# Building a minibinder along the edge of a dehydratase

A tyrosine sits on an exposed strand of 3-hydroxybutyryl-CoA dehydratase from Microbacterium sp. CH12i, offering a partner its backbone, its ring and its hydroxyl. It belongs to the site addressed by this 78-residue minibinder.

Target sequence: MPRERIPTYQQLGALPASERLTVLPAQIDDREHMNIRHYFDAAAKVILDTCEFLGLDGHYRDEHGADVFTAEHHIRYFSELRLDDSYSTRIRIDAASDKALCMTAYLVDETQNRLACTLESTLVNVDLATRRAKPFTAEVAQQIDATLRTHDLLPWKLQGYGRLTSVS

Starting binder: MDDFNFEVESVEYEIDEDNFIRFKVYFKDGSFFPFSVELDDKFDPDKFAEKYHEFLIEYFSNLPEDMRNFFSGADYDY

Modelled complex:
């Protein structure tokens, strides 16, 4: 049953949280909830920040002539954030190959203690000269593997929709 | 620097029976980027899809210069 596999607020606490943010008046739509674009923007930002942590940054691009391209997004909206609610983001690496990785950003409502939104992203390492996928460098691959192994110790896993996570 | 052809032609979607919206962001070369949205039961899927469609059109039509989001419809072997 799909809902039984959605991580609880307590389970999400095992992942490091970003700095907490507050929903601001400028972010509210005409229904008094945070505009859907801001959920996406927050989730996408933490995905990008995690890529940099793994070594997929400007130095990587300049030195190896490669960068990550997003091949697909799968976003899920669970609950709405309201004015003055506190929220955070957290990342789990869900799967990887030698040329790609899948991670999920979790947007967590810290006021009502519940999951608000998830963004699953599949990122492919692409050679900028040939425009073809190529393996990550050994250093980046090692960092991805170490992080994935750490996250695989969690007693929960959200079922993915992406190419790397939905294959059975 | 090689430019990837990420100029967006259109955004299309369909809603299935379980509040699952399948967007496709089509590039001018005929390829597409899959972008799915799944909603909790409390959301109105028809209204949400219309609003999200407008958001995606605006987002991909007005990509900020500081956004280096390389979106690709290419069928990478990964």
């Amino acid at each position: 049953m799909p809902r039984e596999r959605i991580p609880t607020y307590q389970q999400l606490g095992a992942l490091p949280a970003s700095e907490r943010l507050t929903v601001l008046p400028a972010q509210i739509d005409d229904r008094e909830h945070m505009n859907i674009r801001h959920y996406f923007d927050a989730a996408a930002k933490v995905i990008l920040d995690t890529c940099e942590f793994l070594g997929l940054d400007g130095h990587y691009r300049d030195e190896h002539g490669a960068d990550v391209f997003t091949a697909e997004h799968h976003i899920r909206y669970f609950s709405e954030l309201r004015l003055d609610d506190s929220y955070s983001t957290r990342i789990r690496i869900d799967a990887a190959s030698d040329k790609a990785l899948c991670m999920t950003a979790y947007l967590v409502d810290e006021t009502q203690n519940r999951l608000a939104c998830t963004l699953e992203s599949t990122l492919v390492n692409v050679d900028l000269a040939t425009r073809r996928a190529k393996p990550f460098t050994a250093e980046v691959a090692q960092q991805i593997d170490a992080t994935l192994r750490t996250h695989d110790l969690l007693p929960w896993k959200l079922q993915g929709y992406g190419r790397l996570t939905s294959v059975s | 620097m090689d430019d990837f052809n990420f100029e967006v032609e259109s955004v299309e979607y369909e809603i299935d029976e379980d509040n699952f919206i399948r967007f496709k962001v089509y590039f001018k070369d005929g390829s597409f980027f899959p972008f799915s949205v799944e909603l909790d039961d409390k959301f109105d899927p028809d209204k949400f899809a219309e609003k999200y469609h407008e958001f995606l059109i605006e987002y991909f039509s007005n990509l900020p210069e500081d956004m280096r989001n390389f979106f690709s419809g290419a069928d990478y072997d990964y």

All structures and binding outcomes here are computational estimates, and none has been measured.

The tyrosine is the target's Tyr77. The binder's third strand pairs with the target from His73 to Tyr77, its first helix lies against the target's Ile36, Arg37 and Phe40, and its tail reaches the target's Val124 and Arg163. Each round mutates the binder and is compared with the working design, the best one so far.

## The tail and the first helix

In round 1, Pro34→Leu + Tyr78→Ile is predicted to impair binding. On the binder's third strand, Leu34 keeps the backbone bond to the target's His73 but loses contact with Glu72. At the tail's tip, the shorter Ile78 still meets the target's Ala100 and Val124, but gives up Ala71, Thr122 and a hydrogen bond to Glu72. Either loss could matter.

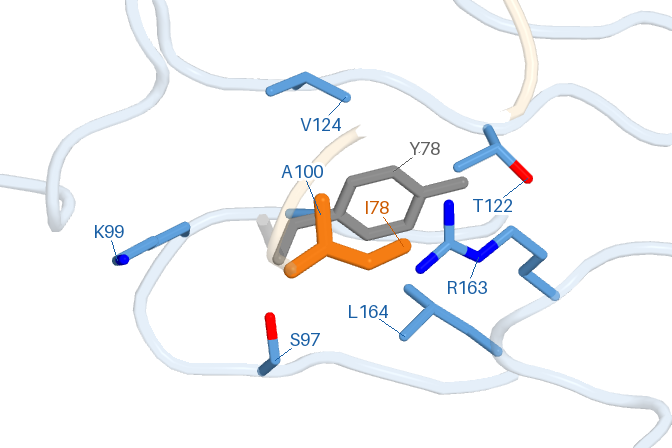
Tyr78→Ile near the target's Ala100, Thr122 and Val124, with the old side chain gray, the new one orange and target residues blue. These views use one predicted model apiece and draw its polar contacts as dashes; the description keeps to bonds found in a majority of the models.

Round 2 brings Lys47→Tyr + Arg68→Ser + Ser72→Gly, which is predicted to improve binding. In the first helix, Lys47 had no stable partner, whereas Tyr47 hydrogen-bonds to the target's Asp29 and Asp30 and leans against Arg31. Position 68 stays out of contact, and Gly72 drops a backbone bond to the target's Thr70. The tyrosine is a plausible contributor, though it is not tested alone. All three mutations enter the working design.

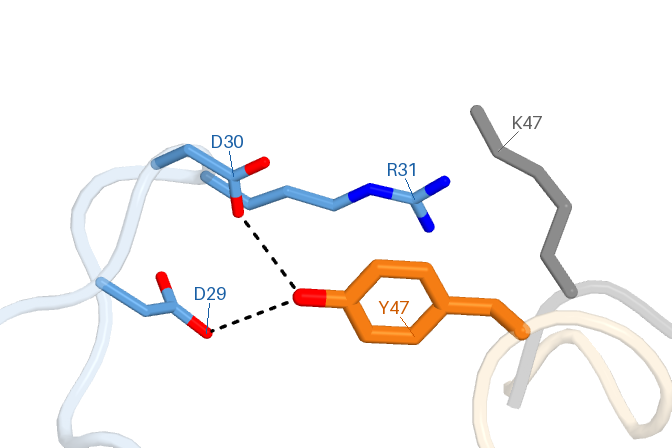
Lys47→Tyr beside the target's Asp29, Asp30 and Arg31.

Binding is predicted to diminish sharply with round 3's Phe6→Leu + Tyr47→Ala + Phe55→Leu. The binder's Leu6, in an early loop, no longer reaches the target's Arg131, and Ala47 loses the tyrosine's contacts. Further along the first helix, Leu55 touches the target's Ile36 and Arg37 but leaves Phe40. Removing three rings probably thins the interface in several places at once.

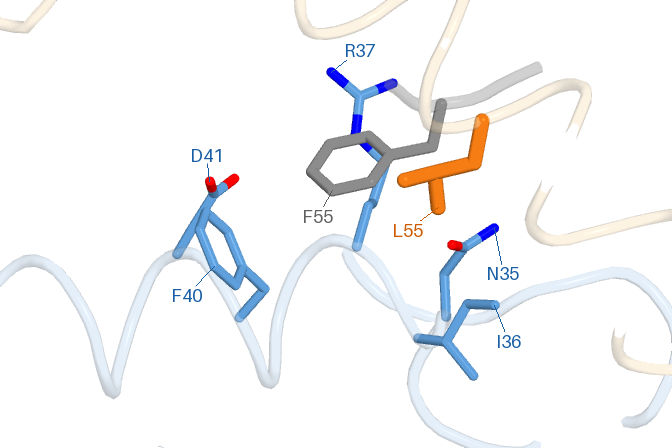
Phe55→Leu among the target's Ile36, Arg37 and Phe40.

## The paired strand and its flanks

Round 4, Phe6→Asn + Phe35→Arg + Lys51→Asn, is predicted to impair binding severely. The variant has no reliable docked structure, so only the old contacts offer clues. The binder's Phe35 nestled among the target's Phe40, His73 and Ile75, a largely nonpolar spot likely to suit arginine poorly. Its Phe6 and Lys51 touched the target's Arg131 and Ile36, respectively.

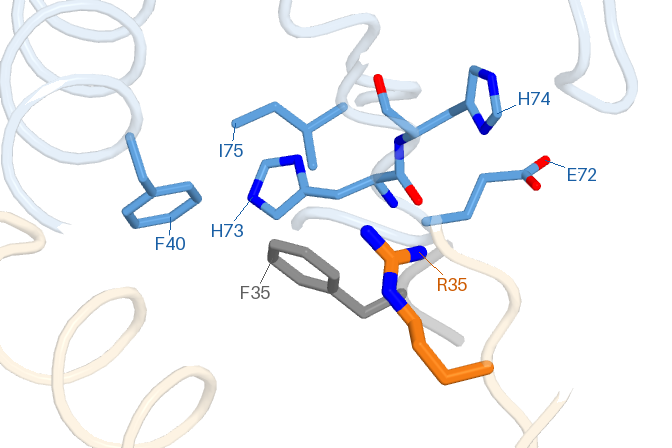
Phe35→Arg laid onto the earlier design's pose, near the target's Phe40, His73 and Ile75.

Phe20→Leu + Asn69→Lys, in round 5, leaves predicted binding about the same. On the binder's second strand, Leu20 keeps the target's Tyr161 but loses His74. In the second helix, Lys69 stays against the target's Phe69 and adds a salt bridge to Asp67. Gain and loss may cancel, and neither mutation is kept.

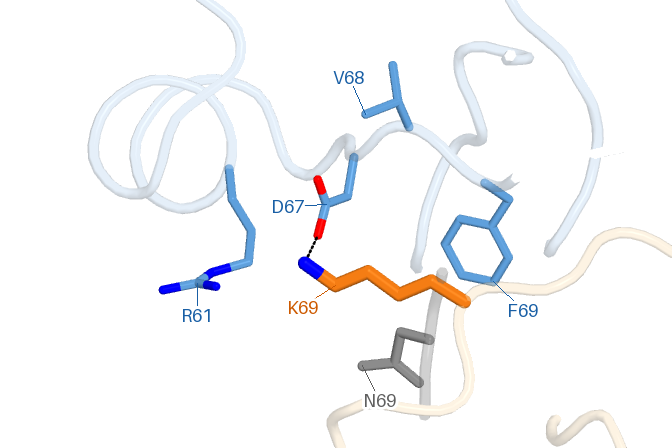
Asn69→Lys beside the target's Asp67 and Phe69.

Round 6 tries Phe4→Glu + Phe71→Glu, with little predicted effect on binding. The binder's Phe4 lay against the target's Phe69, Leu128 and Arg131, and Glu4 holds none of them. Position 71 only grazes the target with either side chain. These two loop rings appear dispensable here.

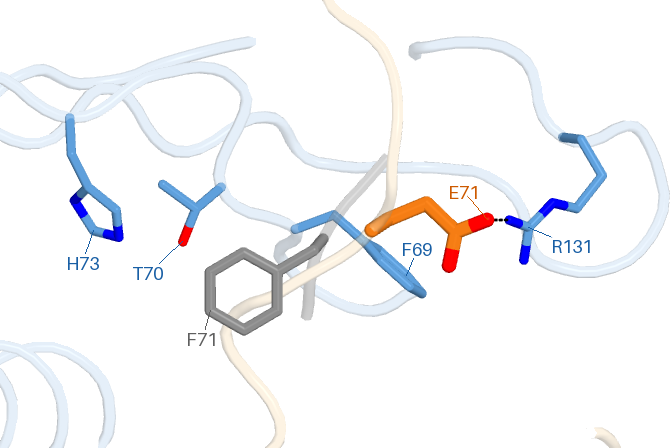
Phe71→Glu near the target's Phe69 and Thr70.

## Around the target's Tyr77

Round 7's Phe43→Met + Phe48→Tyr is predicted to diminish binding. The binder's Phe43, in the loop before the first helix, spread across the target's Tyr77, Phe78, Ser79 and Glu80, while Met43 reaches only Tyr77. In the helix, Tyr48 retains the target's Ile36 but loses Tyr77. A flexible methionine may cover this surface less well than a flat ring.

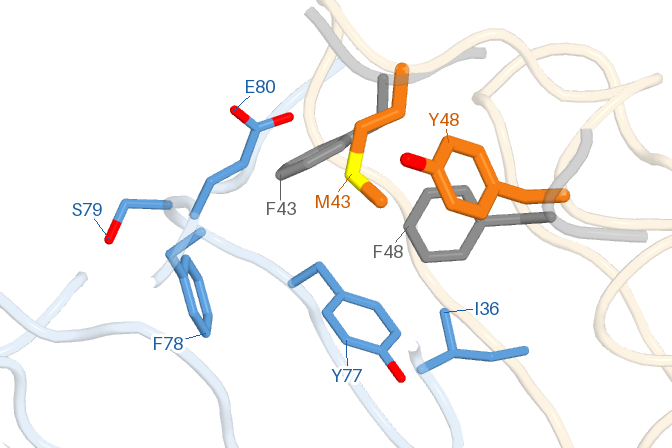
Phe43→Met + Phe48→Tyr around the target's Ile36, Tyr77 and Phe78.

With Ser31→His + Phe43→Gln + Tyr47→Glu, round 8 is predicted to impair binding heavily. No dependable complex emerges. The binder's Ser31, on the third strand, had no lasting contact, but the other mutations remove the rings facing the target's Tyr77 and Arg31. Their separate costs cannot be read from this variant.

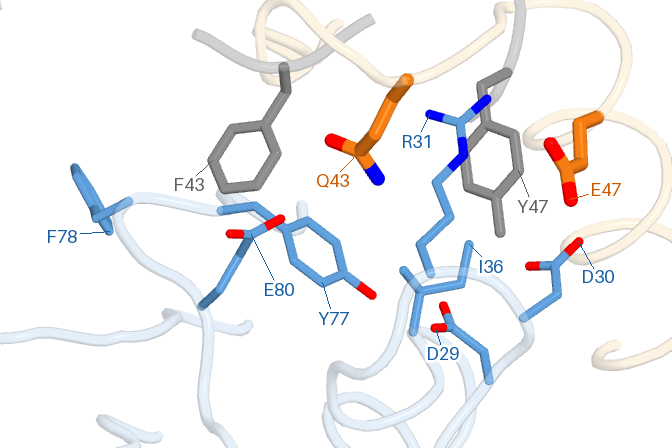
Phe43→Gln + Tyr47→Glu laid onto the earlier design's pose, near the target's Arg31, Tyr77 and Glu80.

Round 9 pairs Tyr47→Glu + Phe71→Tyr, and predicted binding holds steady. The binder's Glu47 trades the tyrosine's hydrogen bonds for a salt bridge to the target's Arg31, while Tyr71 gains a hydrogen bond to the target's His73. Neither is adopted. Glutamate's acceptability here points toward Phe43→Gln or Ser31→His as the trouble in round 8.

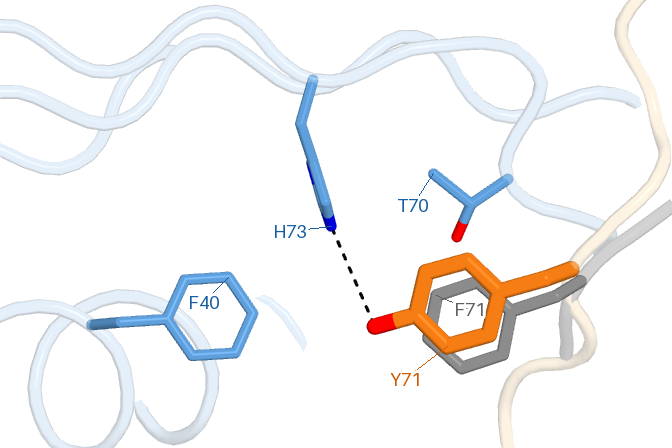
Phe71→Tyr beside the target's Thr70 and His73.

## The strand's outer face and the tail

Asp29→Glu + Pro34→Tyr + Ser36→His is predicted to impair binding in round 10. The binder's loop position 29 stays clear of the target. Its Tyr34 adds a backbone bond to the target's Ala71, while His36 exchanges serine's hydrogen bond to the target's His74 for packing against His74 and Tyr161. The lost bond or the lost rigidity of proline may outweigh these additions.

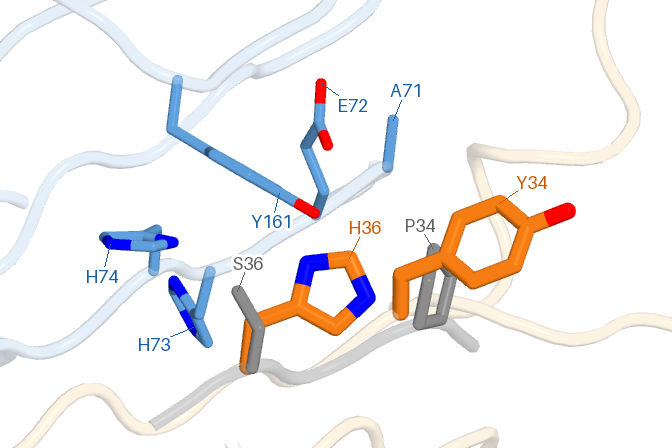
Ser36→His + Pro34→Tyr along the target's Ala71, Glu72, His73 and His74.

Round 11, Lys42→Val + Tyr78→His, is predicted to diminish binding. The binder's Val42 removes a positive loop charge near the target's Arg114, which should be harmless electrostatically. Its His78, however, abandons the pocket lined by the target's Ala100, Thr122, Val124 and Leu164, and the binder's Tyr76 shifts partway in. As in round 1, a smaller terminal residue accompanies a setback.

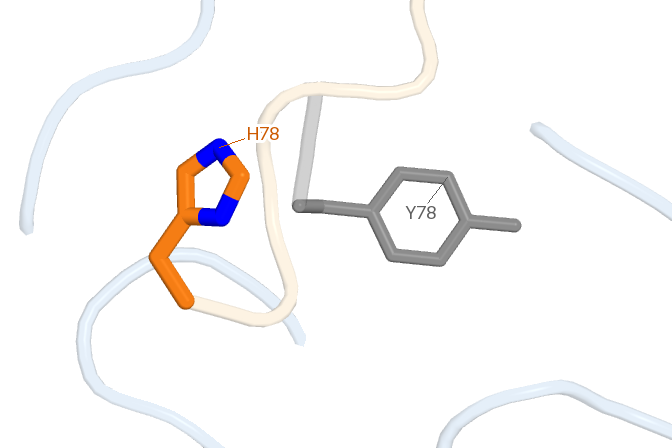
Tyr78→His with the old binder laid onto the new pose, and no target residue close enough to be drawn.

Predicted binding hardly moves with round 12's Phe48→Tyr + Tyr76→Asn. This time the binder's Tyr48 keeps both the target's Ile36 and Tyr77, making Phe43→Met the likelier cause in round 7. The tail's position 76 holds the target's Arg163 through its backbone, which asparagine does equally well. The working design is unchanged.

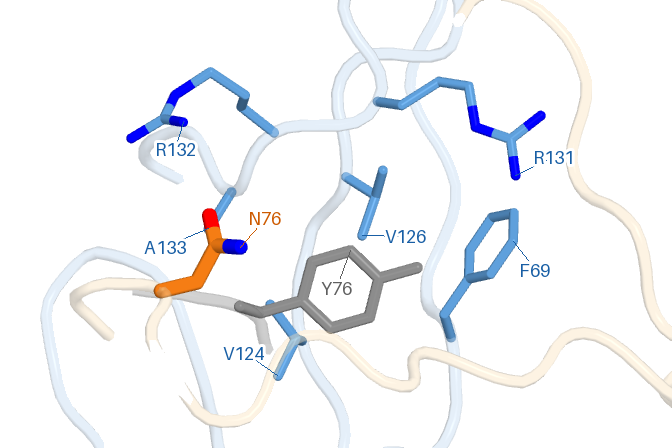
Tyr76→Asn near the target's Val124, Val126 and Ala133.

Round 13 introduces Phe35→Gln + Val37→Glu + Glu38→Ile, and is predicted to impair binding drastically. The model cannot settle on a bound arrangement. The binder's Phe35 and Val37 covered the target's Ile75, while Glu38 formed a salt bridge with the target's Arg76 and a hydrogen bond with His74. The mutations reverse the strand's pattern, presumably putting polar groups against nonpolar ones and leaving the arginine unpaired.

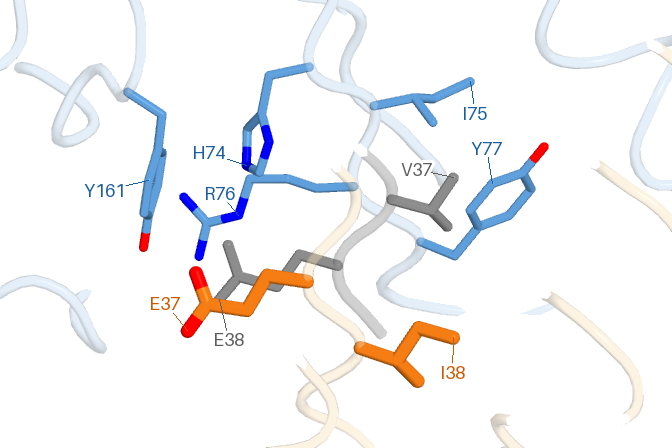
Glu38→Ile + Val37→Glu laid onto the earlier design's pose, opposite the target's His74, Ile75, Arg76 and Tyr77.

## The second helix and the loops

In round 14, Phe6→Lys + Phe70→Lys is predicted to boost binding. The binder's Lys6 lets go of the target's Arg131. In the second helix, Phe70 made only glancing contact, whereas Lys70 lies along the target's Phe69, forms a salt bridge with Asp67 and bonds to Thr70 through the backbone, despite the target's positive Arg61 nearby. The binder's Gly72 and Ala74 also gain backbone bonds. Better seating of this segment may explain the result, since round 5's salt bridge to Asp67 brought no net gain. Both lysines join the working design.

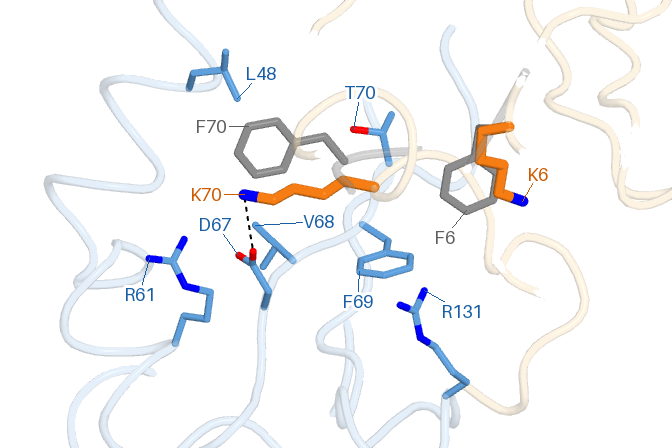
Phe70→Lys + Phe6→Lys, with the target's Arg61, Asp67, Phe69 and Arg131.

Round 15's Phe4→Tyr + Phe71→Tyr makes no appreciable difference to predicted binding. The binder's rings still rest on the target's Arg131 and Thr70, respectively, and their new hydroxyls find no partners.

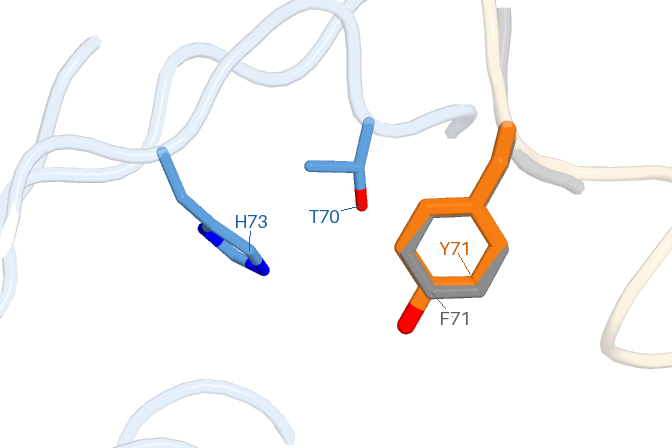
Phe71→Tyr near the target's Thr70 and His73.

For Asp40→Glu + Phe71→Tyr + Asp75→Glu in round 16, binding is predicted to stay level. Just past the paired strand, the binder's longer Glu40 reaches the target's Arg3 and keeps its backbone bond to Tyr77. The binder's Tyr71 still touches the target's Thr70, and position 75 remains unengaged. The added salt bridge may be too exposed to water to contribute much.

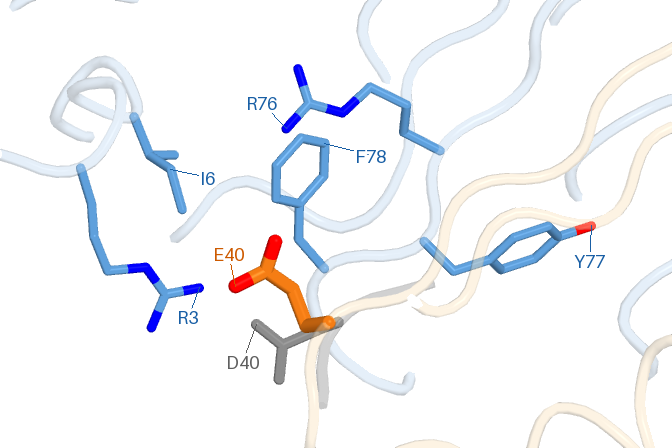
Asp40→Glu near the target's Arg3, Tyr77 and Phe78.

Round 17 combines Tyr47→Glu + Tyr76→Phe, leaving predicted binding essentially unchanged. The binder's Glu47 again pairs with the target's Arg31. Its Phe76 preserves the tyrosine's contacts with the target's Val126, Arg132 and Ala133 but loses a hydrogen bond to the Arg131 backbone, so that hydroxyl seems optional.

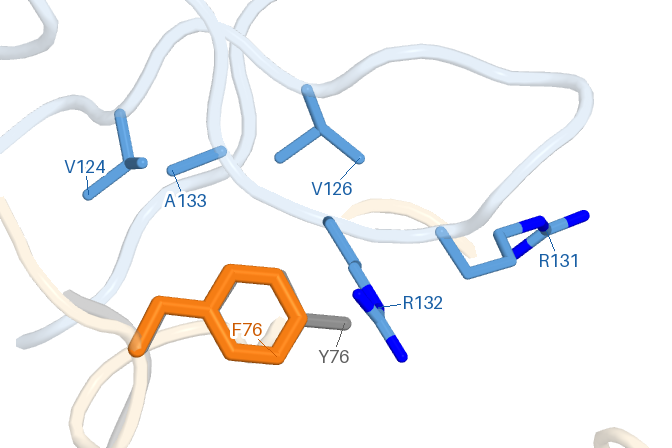
Tyr76→Phe against the target's Val126, Arg131, Arg132 and Ala133.

Phe43→Leu + Phe48→Ile, in round 18, is predicted to diminish binding. The binder's Leu43 merely brushes the target's Tyr77 and leaves Phe78, Ser79 and Glu80, while Ile48 keeps the target's Ile36 but loses Tyr77. Both side chains remain hydrophobic, which suggests that ring size and shape matter here.

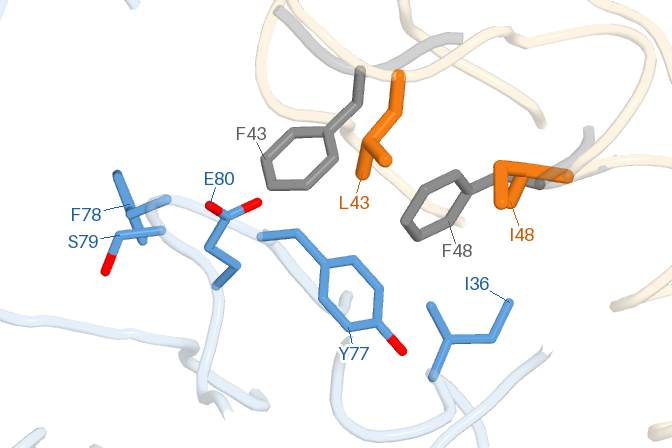
Phe43→Leu + Phe48→Ile around the target's Ile36, Tyr77 and Phe78.

## What this target wants

The best design comes from round 14 and carries Phe6→Lys + Lys47→Tyr + Arg68→Ser + Phe70→Lys + Ser72→Gly. Its modelled interface is confident, and it is predicted to bind better than the start.

Final binder: MDDFNKEVESVEYEIDEDNFIRFKVYFKDGSFFPFSVELDDKFDPDYFAEKYHEFLIEYFSNLPEDMSNKFGGADYDY

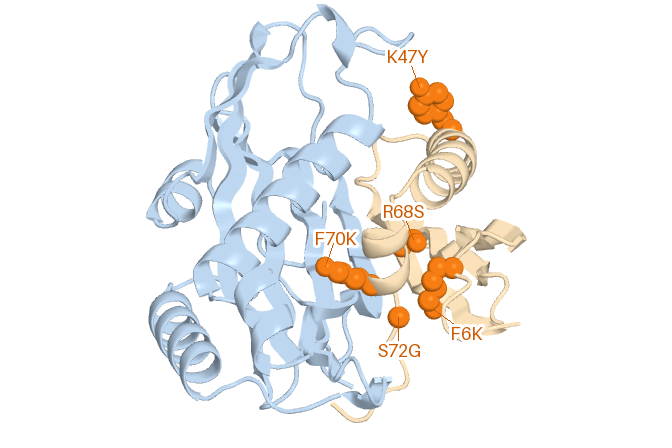
The whole final complex, with the target pale blue, the binder pale orange and side chains that differ from the start as orange spheres.

The predictions favor a strand paired with the target from His73 to Tyr77. On the binder, that means nonpolar Phe35 and Val37 toward the target's Ile75, with Ser36 and acidic Glu38 toward the target's His74 and Arg76. Pro34 is worth retaining too.

They also favor aromatic rings at binder positions 43 and 48 around the target's Tyr77, Phe55 against the target's Phe40, and a terminal Tyr78 in the pocket by the target's Val124. Binder position 47 accepts tyrosine or glutamate facing the target's Arg31, and lysine at 70 suits the target's Asp67 and Phe69. Binder positions 4, 71 and 76 are more forgiving.

Because mutations always came in groups, these preferences are inferences. The changes to avoid, by these predictions, are polar or charged residues on the strand's nonpolar face, loss of the ring at 43, and smaller side chains at 78. An extra salt bridge does not reliably raise predicted binding.